Nanobody design against a phage glutaredoxin domain

The target is a glutaredoxin domain-containing protein from unclassified Caudoviricetes.

Target sequence: MIEVYTSPSCPKCAAIKMYLDAQKVNYLEKSVTVEKFMGELVAQNILTVPVVKYGDKICTGFNKKFLDGVIQDVRCNKNN

Starting nanobody, numbered sequentially along the chain: EVQLVESGGGLVQAGGSLRLSCVASGIDVSLESMAWYRQPPGNERDWVATILDDYEDYADSVKGRFTVSRDNAKNTLYLQMNSLEPEDTATYYCWDIDNDIWGQGTLVTVSS

In silico complex, binder last:
Amino acid sequence: MIEVYTSPSCPKCAAIKMYLDAQKVNYLEKSVTVEKFMGELVAQNILTVPVVKYGDKICTGFNKKFLDGVIQDVRCNKNN
Amino acid sequence: EVQLVESGGGLVQAGGSLRLSCVASGIDVSLESMAWYRQPPGNERDWVATILDDYEDYADSVKGRFTVSRDNAKNTLYLQMNSLEPEDTATYYCWDIDNDIWGQGTLVTVSS
Repeated sequence: MIEVYTSPSCPKCAAIKMYLDAQKVNYLEKSVTVEKFMGELVAQNILTVPVVKYGDKICTGFNKKFLDGVIQDVRCNKNN
Repeated sequence: EVQLVESGGGLVQAGGSLRLSCVASGIDVSLESMAWYRQPPGNERDWVATILDDYEDYADSVKGRFTVSRDNAKNTLYLQMNSLEPEDTATYYCWDIDNDIWGQGTLVTVSS
């Protein structure tokens, strides 16, 4: 499951969600307004959103190349 | 260095049309993830439209009236605005999502 760490009023977070929705790929949104999810990022020394995570793969910010890679991985796993 | 320069703003009467331009340098607009945002006077910046590859989407308030497009030869992103309403009055910003670069904005004023 693709995980997206977000905050309110975040254009890059909105762009990631919009792109994943357009690609028809499911994801779990983890808002940092929830202390648990903020704590997960801090534990990894990540102090910014958005963050996209899929298994061992993690990227901060909007990175379309990274997003395309994790989308492909999800689609390959789903068809197997 | 990435630069975005918006133009085409101005004063228009309600029901009128304008086309905004966002001329880019340092990137290829045809390959970038791009968006239009607007900031009404005294308010927060609001999403208007996004273009990602072949996907485009619009805020509900502008659907059917606004169209985002690209001109590869001119390296320019456009926002065609039709059937303008006073509520469309704002400073319009072009955004390169991939590089996180914003333009300076162009002011659109729609009079009743």

Every complex described here is a computer model, and every binding outcome is a prediction rather than a measurement.

Trial 1. With isoleucine in place of Leu52 in CDR2 and leucine in place of Asn99 in CDR3, the binder is predicted to outbind the starting design by a wide margin. Leu52 lies against target Tyr19 alone, while Ile52 also reaches Phe62 and Lys64. Nearby, binder Asp53 gains a hydrogen bond to target Tyr19, Tyr55 shifts from target Met18 to Gln23, and Asp57 meets target Met18 as Trp47 leaves it. Position 99 makes no lasting contact either way. A better hydrophobic fit at 52 is plausible, but the two replacements are not separated. Both go into the current lead.

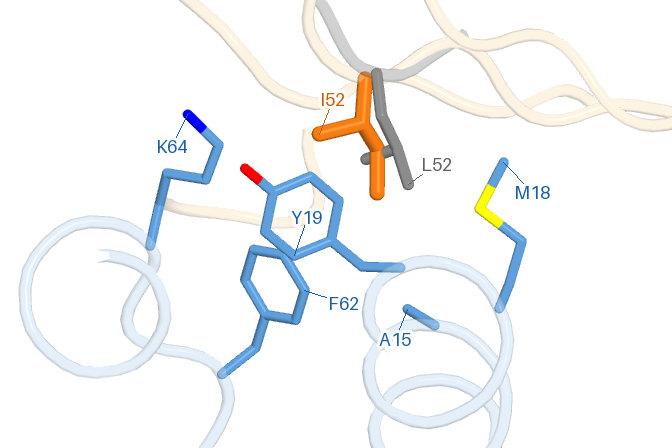
Isoleucine in place of Leu52 near target Tyr19, Phe62 and Lys64, with the old side chain gray, the new one orange and target residues blue. The close-ups each come from a single predicted structure, whose polar contacts are dashed; some don't hold up in repeat predictions, and the text doesn't count them.

Trial 2. Flag on isoleucine in place of Asp57 in CDR2 with glutamate in place of Asp100 in CDR3: a large predicted affinity loss. Asp57 rests on target Met18, and Asp100 forms a salt bridge with target Lys12. The variant has no reliable placement on the target. Glutamate keeps the charge and may have the wrong reach, but either replacement could be responsible.

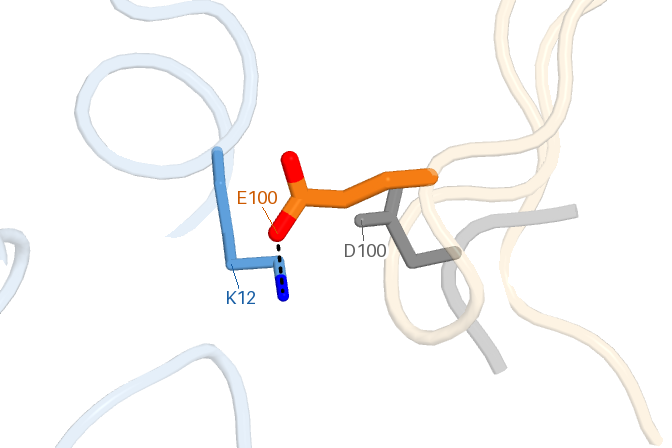
Glutamate in place of Asp100, with target Lys12.

Trial 3. The variant with threonine in place of Ser33 in CDR1, modeled against the target, shows a large loss in affinity. Both side chains touch target Phe62. Binder Ile52 picks up target Met18, while Tyr55 loses target Gln23. These shifts explain little, though the site may lack room for even one extra methyl group.

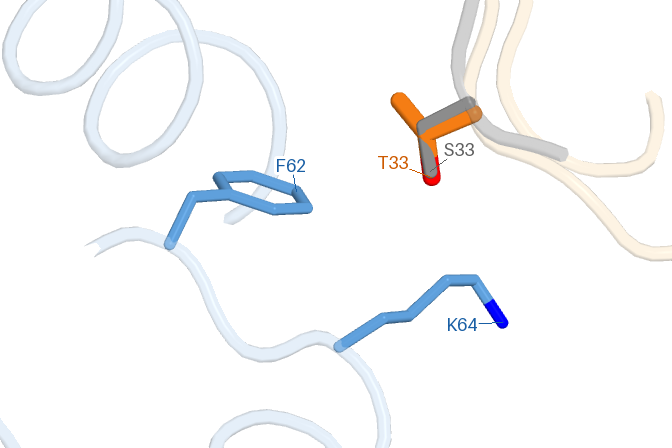
Threonine in place of Ser33, with target Phe62 and Lys64.

Trial 4. So, threonine in place of Asp57 versus the current lead: they are predicted to bind about the same. Thr57 only grazes target Met18. Binder Trp47 regains that methionine as Thr50 loses it, and Asp53 drops its hydrogen bond to target Tyr19. The negative charge at 57 seems dispensable, but the lead keeps aspartate.

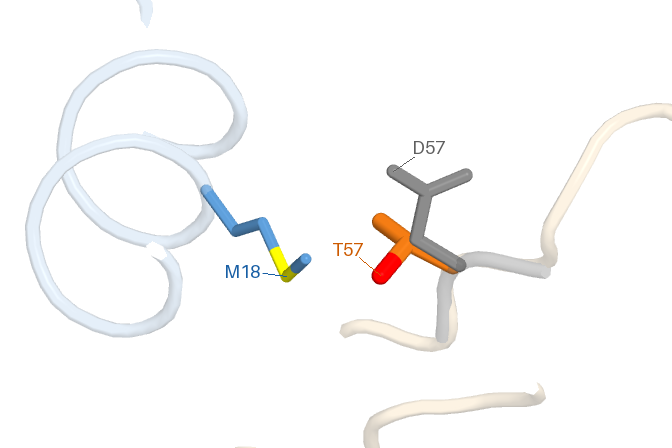
Threonine in place of Asp57, with target Met18.

Trial 5. Applied to the current lead, glutamate in place of Asp98 in CDR3 is predicted to favor binding. Aspartate hardly reaches target Phe62 and Lys64. Glutamate settles against target Phe62 and Asn63 and forms a hydrogen bond with the backbone of Lys64. Its extra methylene probably carries the carboxylate into range. Glu98 joins the lead.

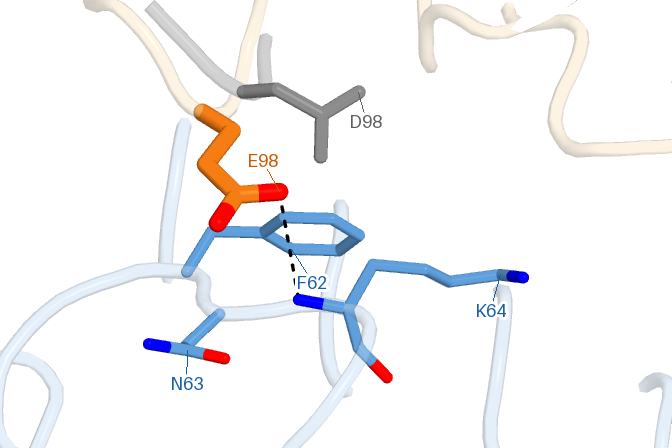
Glutamate in place of Asp98, with target Phe62, Asn63 and Lys64.

Trial 6. As long as proline stands in place of Trp95 in CDR3, the binder is expected to underperform the current lead badly. Tryptophan covers target Pro11 and Lys12, and with proline the model finds no dependable binding position. Proline removes the broad ring and a backbone hydrogen-bond donor, so both packing and the base of CDR3 may suffer.

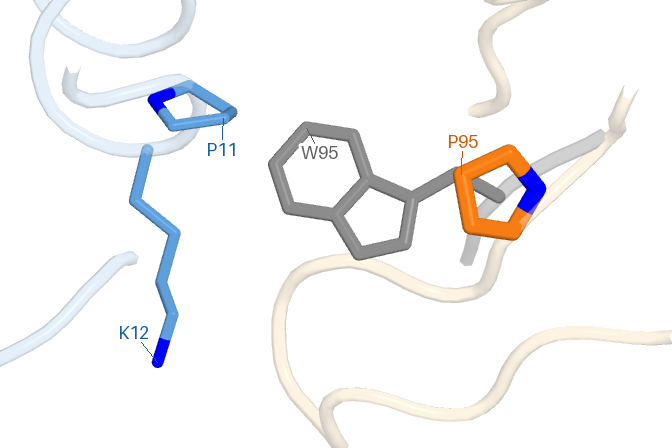
Proline in place of Trp95, laid onto the earlier design's pose, with target Pro11 and Lys12.

Trial 7. Flag on tyrosine in place of Trp95: a predicted affinity loss. Tyrosine holds target Pro11 but lets go of Lys12, and binder Glu98 loses its hydrogen bond to the target backbone. A single aromatic ring apparently covers only part of what tryptophan spans.

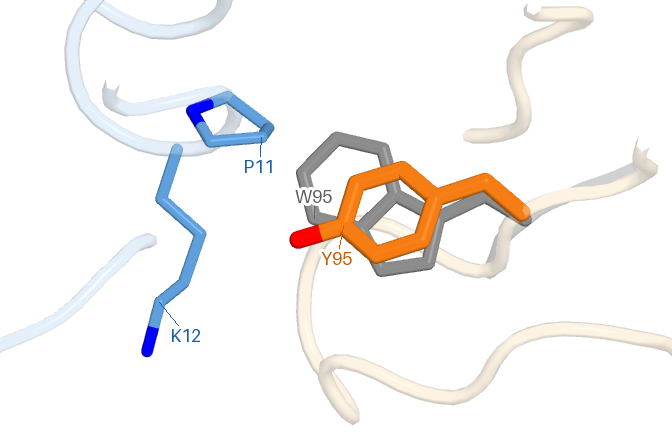
Tyrosine in place of Trp95, with target Pro11 and Lys12.

Trial 8. The variant with tryptophan in place of Thr50 in CDR2 shows a loss in computed affinity. Threonine touches only target Met18, whereas tryptophan extends to Tyr19 and Ala22 too, and binder Trp102 picks up target Pro11. The added contacts do not explain the loss, although the bulky ring may fit only under strain.

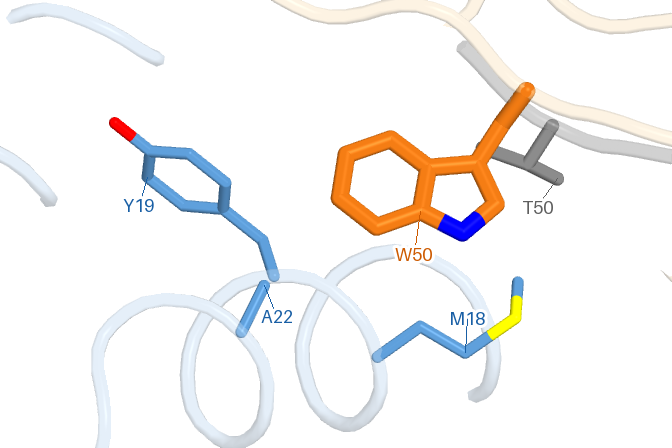
Tryptophan in place of Thr50, with target Met18, Tyr19 and Ala22.

Trial 9. So, arginine in place of Ser33 versus the current lead: the variant is predicted to bind far more weakly. Serine sits against target Phe62, while arginine leaves no convincing complex. As with threonine, crowding is a likely cause, perhaps compounded by a positive charge near target Lys64.

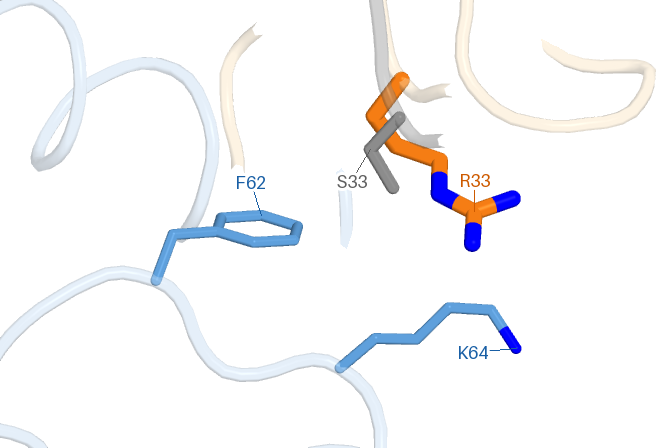
Arginine in place of Ser33, with target Phe62 and Lys64.

Trial 10. Applied to the current lead, phenylalanine in place of Ile97 in CDR3 strongly disfavors binding in the model. Both residues lie against target Ala15 and Phe62, so the contacts give no explanation. This hydrophobic spot may suit a compact, branched side chain better than a flat ring.

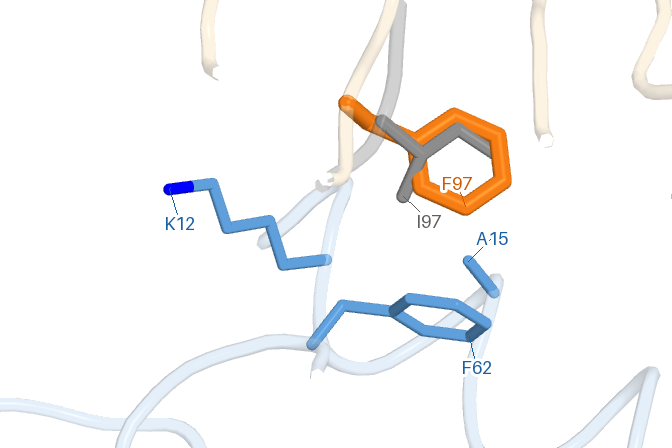
Phenylalanine in place of Ile97, with target Lys12, Ala15 and Phe62.

Trial 11. With valine in place of Trp95, the binder is expected to fall far behind the current lead. Valine keeps neither target Pro11 nor Lys12. Binder Asp100 also loses its salt bridge to that lysine, although Ile52 gains target Met18. Together with proline and tyrosine, this suggests that position 95 needs a large aromatic surface.

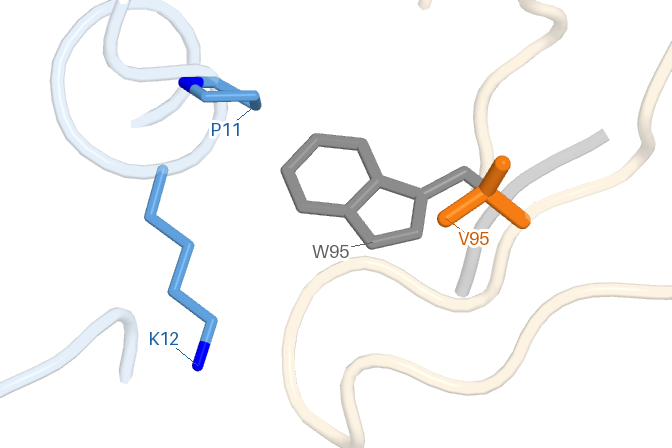
Valine in place of Trp95, with target Pro11 and Lys12.

Trial 12. Flag on asparagine in place of Asp53 with arginine in place of Tyr55, both in CDR2: a predicted affinity loss. Asn53 keeps the hydrogen bond to target Tyr19, but the salt bridge to target Lys64 becomes a neutral hydrogen bond. Arg55 touches target Ala22 as tyrosine does, and binder Glu98 loses its bond to the target backbone. The missing charge pair is a reasonable suspect, though arginine may contribute.

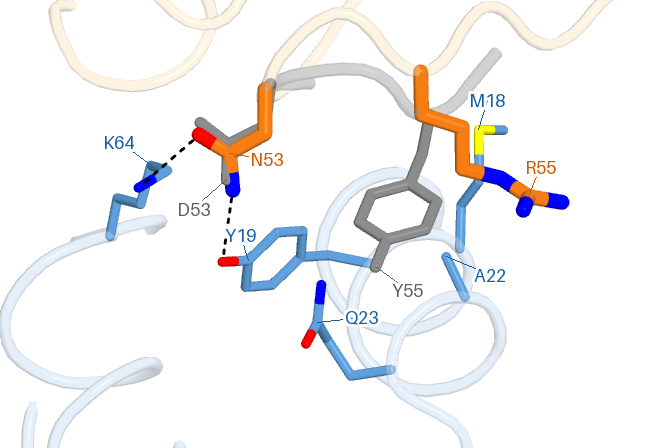
Asparagine in place of Asp53 and arginine in place of Tyr55, with target Tyr19, Ala22 and Lys64.

Trial 13. The variant with phenylalanine in place of Ser33, modeled against the target, shows a large drop in affinity. The ring reaches beyond target Phe62 to Tyr19 and Lys64. Meanwhile, binder Ile52 loses target Phe62 and Lys64, and Asp53 loses its salt bridge. The larger residue appears to make its contacts by displacing its neighbors.

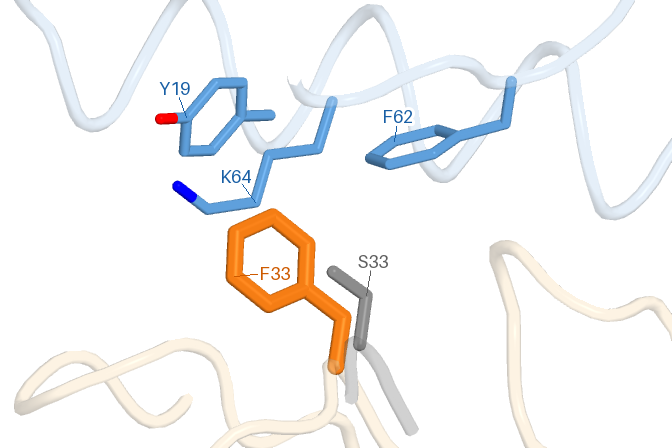
Phenylalanine in place of Ser33, with target Tyr19, Phe62 and Lys64.

Trial 14. So, tyrosine in place of Asp100 versus the current lead: the variant is predicted to bind much more weakly. Aspartate both rests on target Lys12 and pairs with its charge. Tyrosine cannot form that salt bridge, and the binder's placement becomes uncertain. Taken with trial 2, this suggests that a short acidic side chain suits the position.

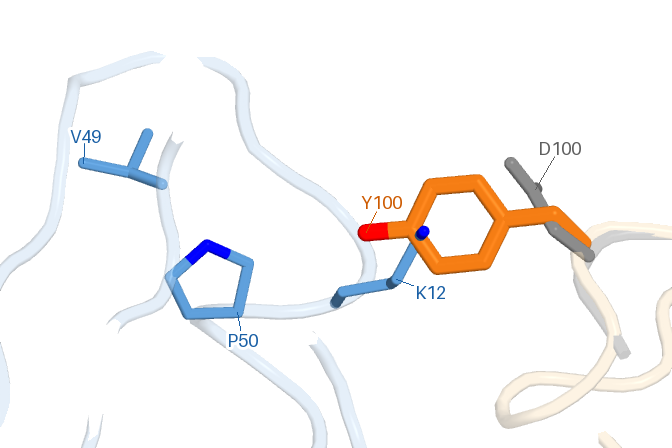
Tyrosine in place of Asp100, laid onto the earlier design's pose, with target Lys12, Val49 and Pro50.

Trial 15. Applied together, phenylalanine in place of Tyr55 and leucine in place of Ile97 are predicted to disfavor binding strongly. Phe55 adds target Tyr19 and Gln23 to the Ala22 contact, and Leu97 keeps target Ala15 and Phe62. The contacts do not account for the loss, which could come from the missing hydroxyl, the altered branching or both.

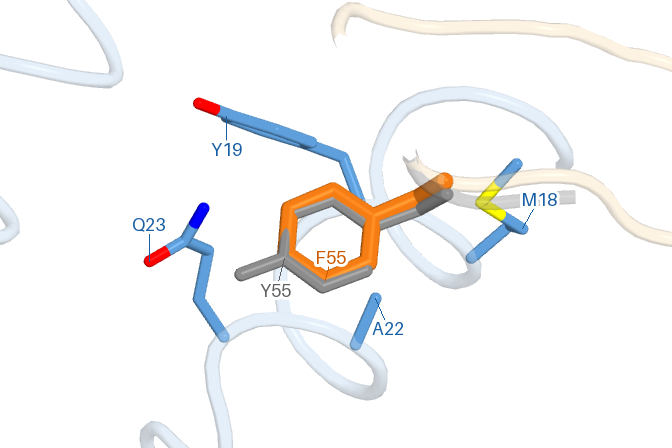
Phenylalanine in place of Tyr55, with target Met18, Tyr19, Ala22 and Gln23.

Trial 16. With leucine in place of Asp53 and tryptophan in place of Ile97, the binder is expected to trail the current lead by a wide margin. No trustworthy complex emerges. Leucine cannot reproduce the polar bonds to target Tyr19 and Lys64, and tryptophan may overfill the space by target Ala15 and Phe62. Their effects cannot be told apart.

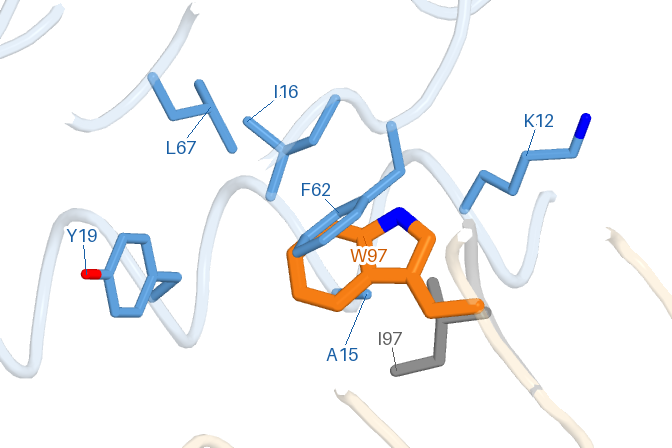
Tryptophan in place of Ile97, laid onto the earlier design's pose, with target Lys12, Ala15 and Phe62.

Trial 17. Flag on methionine in place of Glu56 in CDR2 with phenylalanine in place of Ile97: a large predicted affinity loss. Glu56 merely brushes target Met18, and Met56 makes no stable contact. Phe97 again touches target Ala15 and Phe62. It causes a large predicted loss alone in trial 10, so this result says little about methionine.

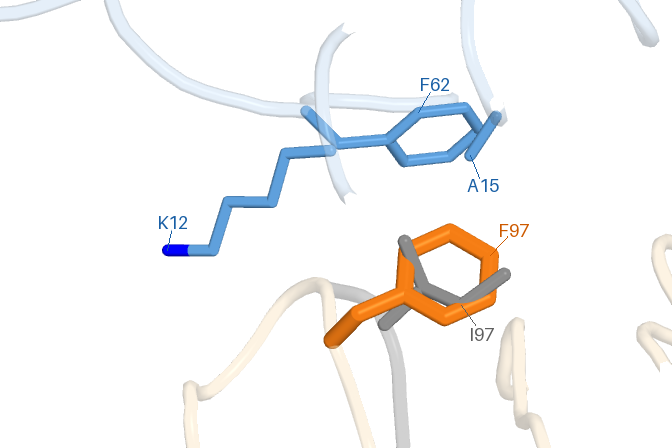
Phenylalanine in place of Ile97, with target Lys12, Ala15 and Phe62.

Trial 18. The variant with threonine in place of Ser33, now in the lead that carries Glu98, shows a large loss in computed affinity. The contact with target Phe62 persists, and nothing else shifts to explain the result. The agreement with trial 3 supports a tight size limit here.

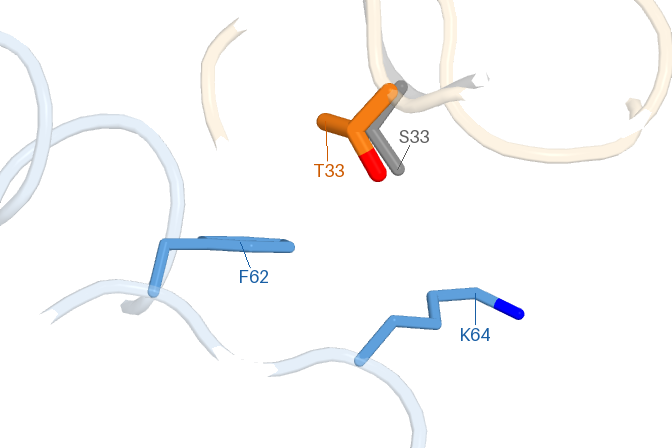
Threonine in place of Ser33, with target Phe62 and Lys64.

Trial 19. So, phenylalanine in place of Asp57 versus the current lead: the variant is predicted to bind tighter. Aspartate touches only target Met18, while the ring covers Met18 and Ala22. This nonpolar helix surface probably rewards a broad hydrophobic partner, which the small threonine of trial 4 does not supply. Phe57 joins the lead.

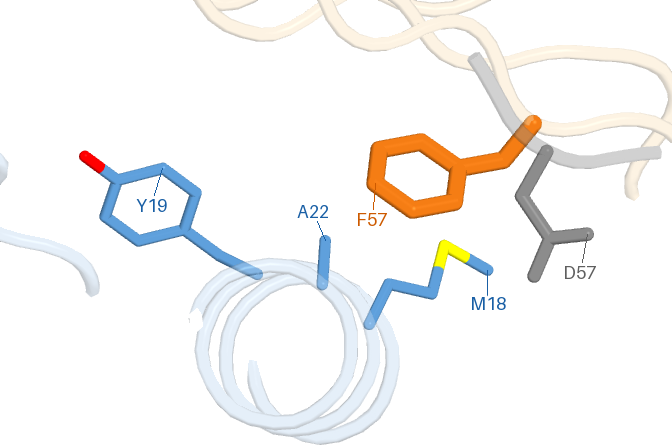
Phenylalanine in place of Asp57, with target Met18, Tyr19 and Ala22.

The best design overall carries Ile52, Phe57, Glu98 and Leu99. Its interface is modeled with confidence, and it is predicted to bind far better than the starting nanobody.

Final sequence: EVQLVESGGGLVQAGGSLRLSCVASGIDVSLESMAWYRQPPGNERDWVATIIDDYEFYADSVKGRFTVSRDNAKNTLYLQMNSLEPEDTATYYCWDIELDIWGQGTLVTVSS

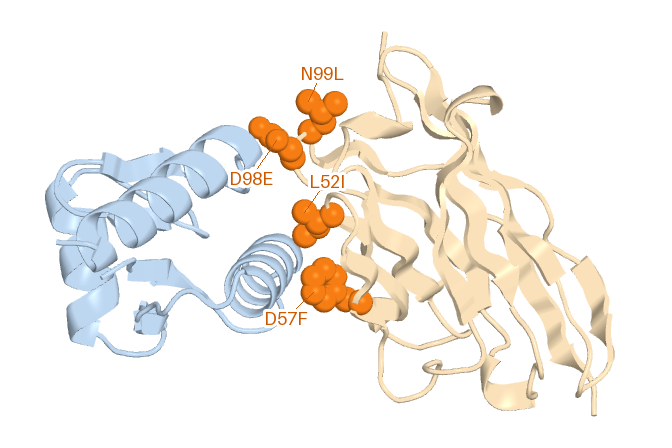
The whole final complex, with the target pale blue, the binder pale orange and the side chains that differ from the start as orange spheres.

The predictions favor a binder that covers the target's hydrophobic surface and meets its two interface lysines with acids. Around target Pro11 and Lys12, they favor the large ring of binder Trp95 and the short carboxylate of Asp100, with framework Tyr37 also on the proline. On the helix face at target Met18, Tyr19 and Ala22, they favor an aromatic ring at binder position 57, alongside Trp47, Thr50 and Tyr55.

Around target Ala15, Phe62 and Lys64, shape seems to matter most. The favored binder has isoleucine at 52 and 97, a small serine at 33, and a glutamate at 98 long enough to reach the target backbone. Binder Asp53 links target Tyr19 and Lys64, although it also lies near the like charge of target Asp68. The predictions argue against enlarging binder positions 33, 50 or 97, shrinking Trp95, or giving up the acid at 100 and, less certainly, at 53. Extra contacts alone are a poor guide, since bulky replacements at 33 and 50 touch more of the target yet are predicted to bind worse.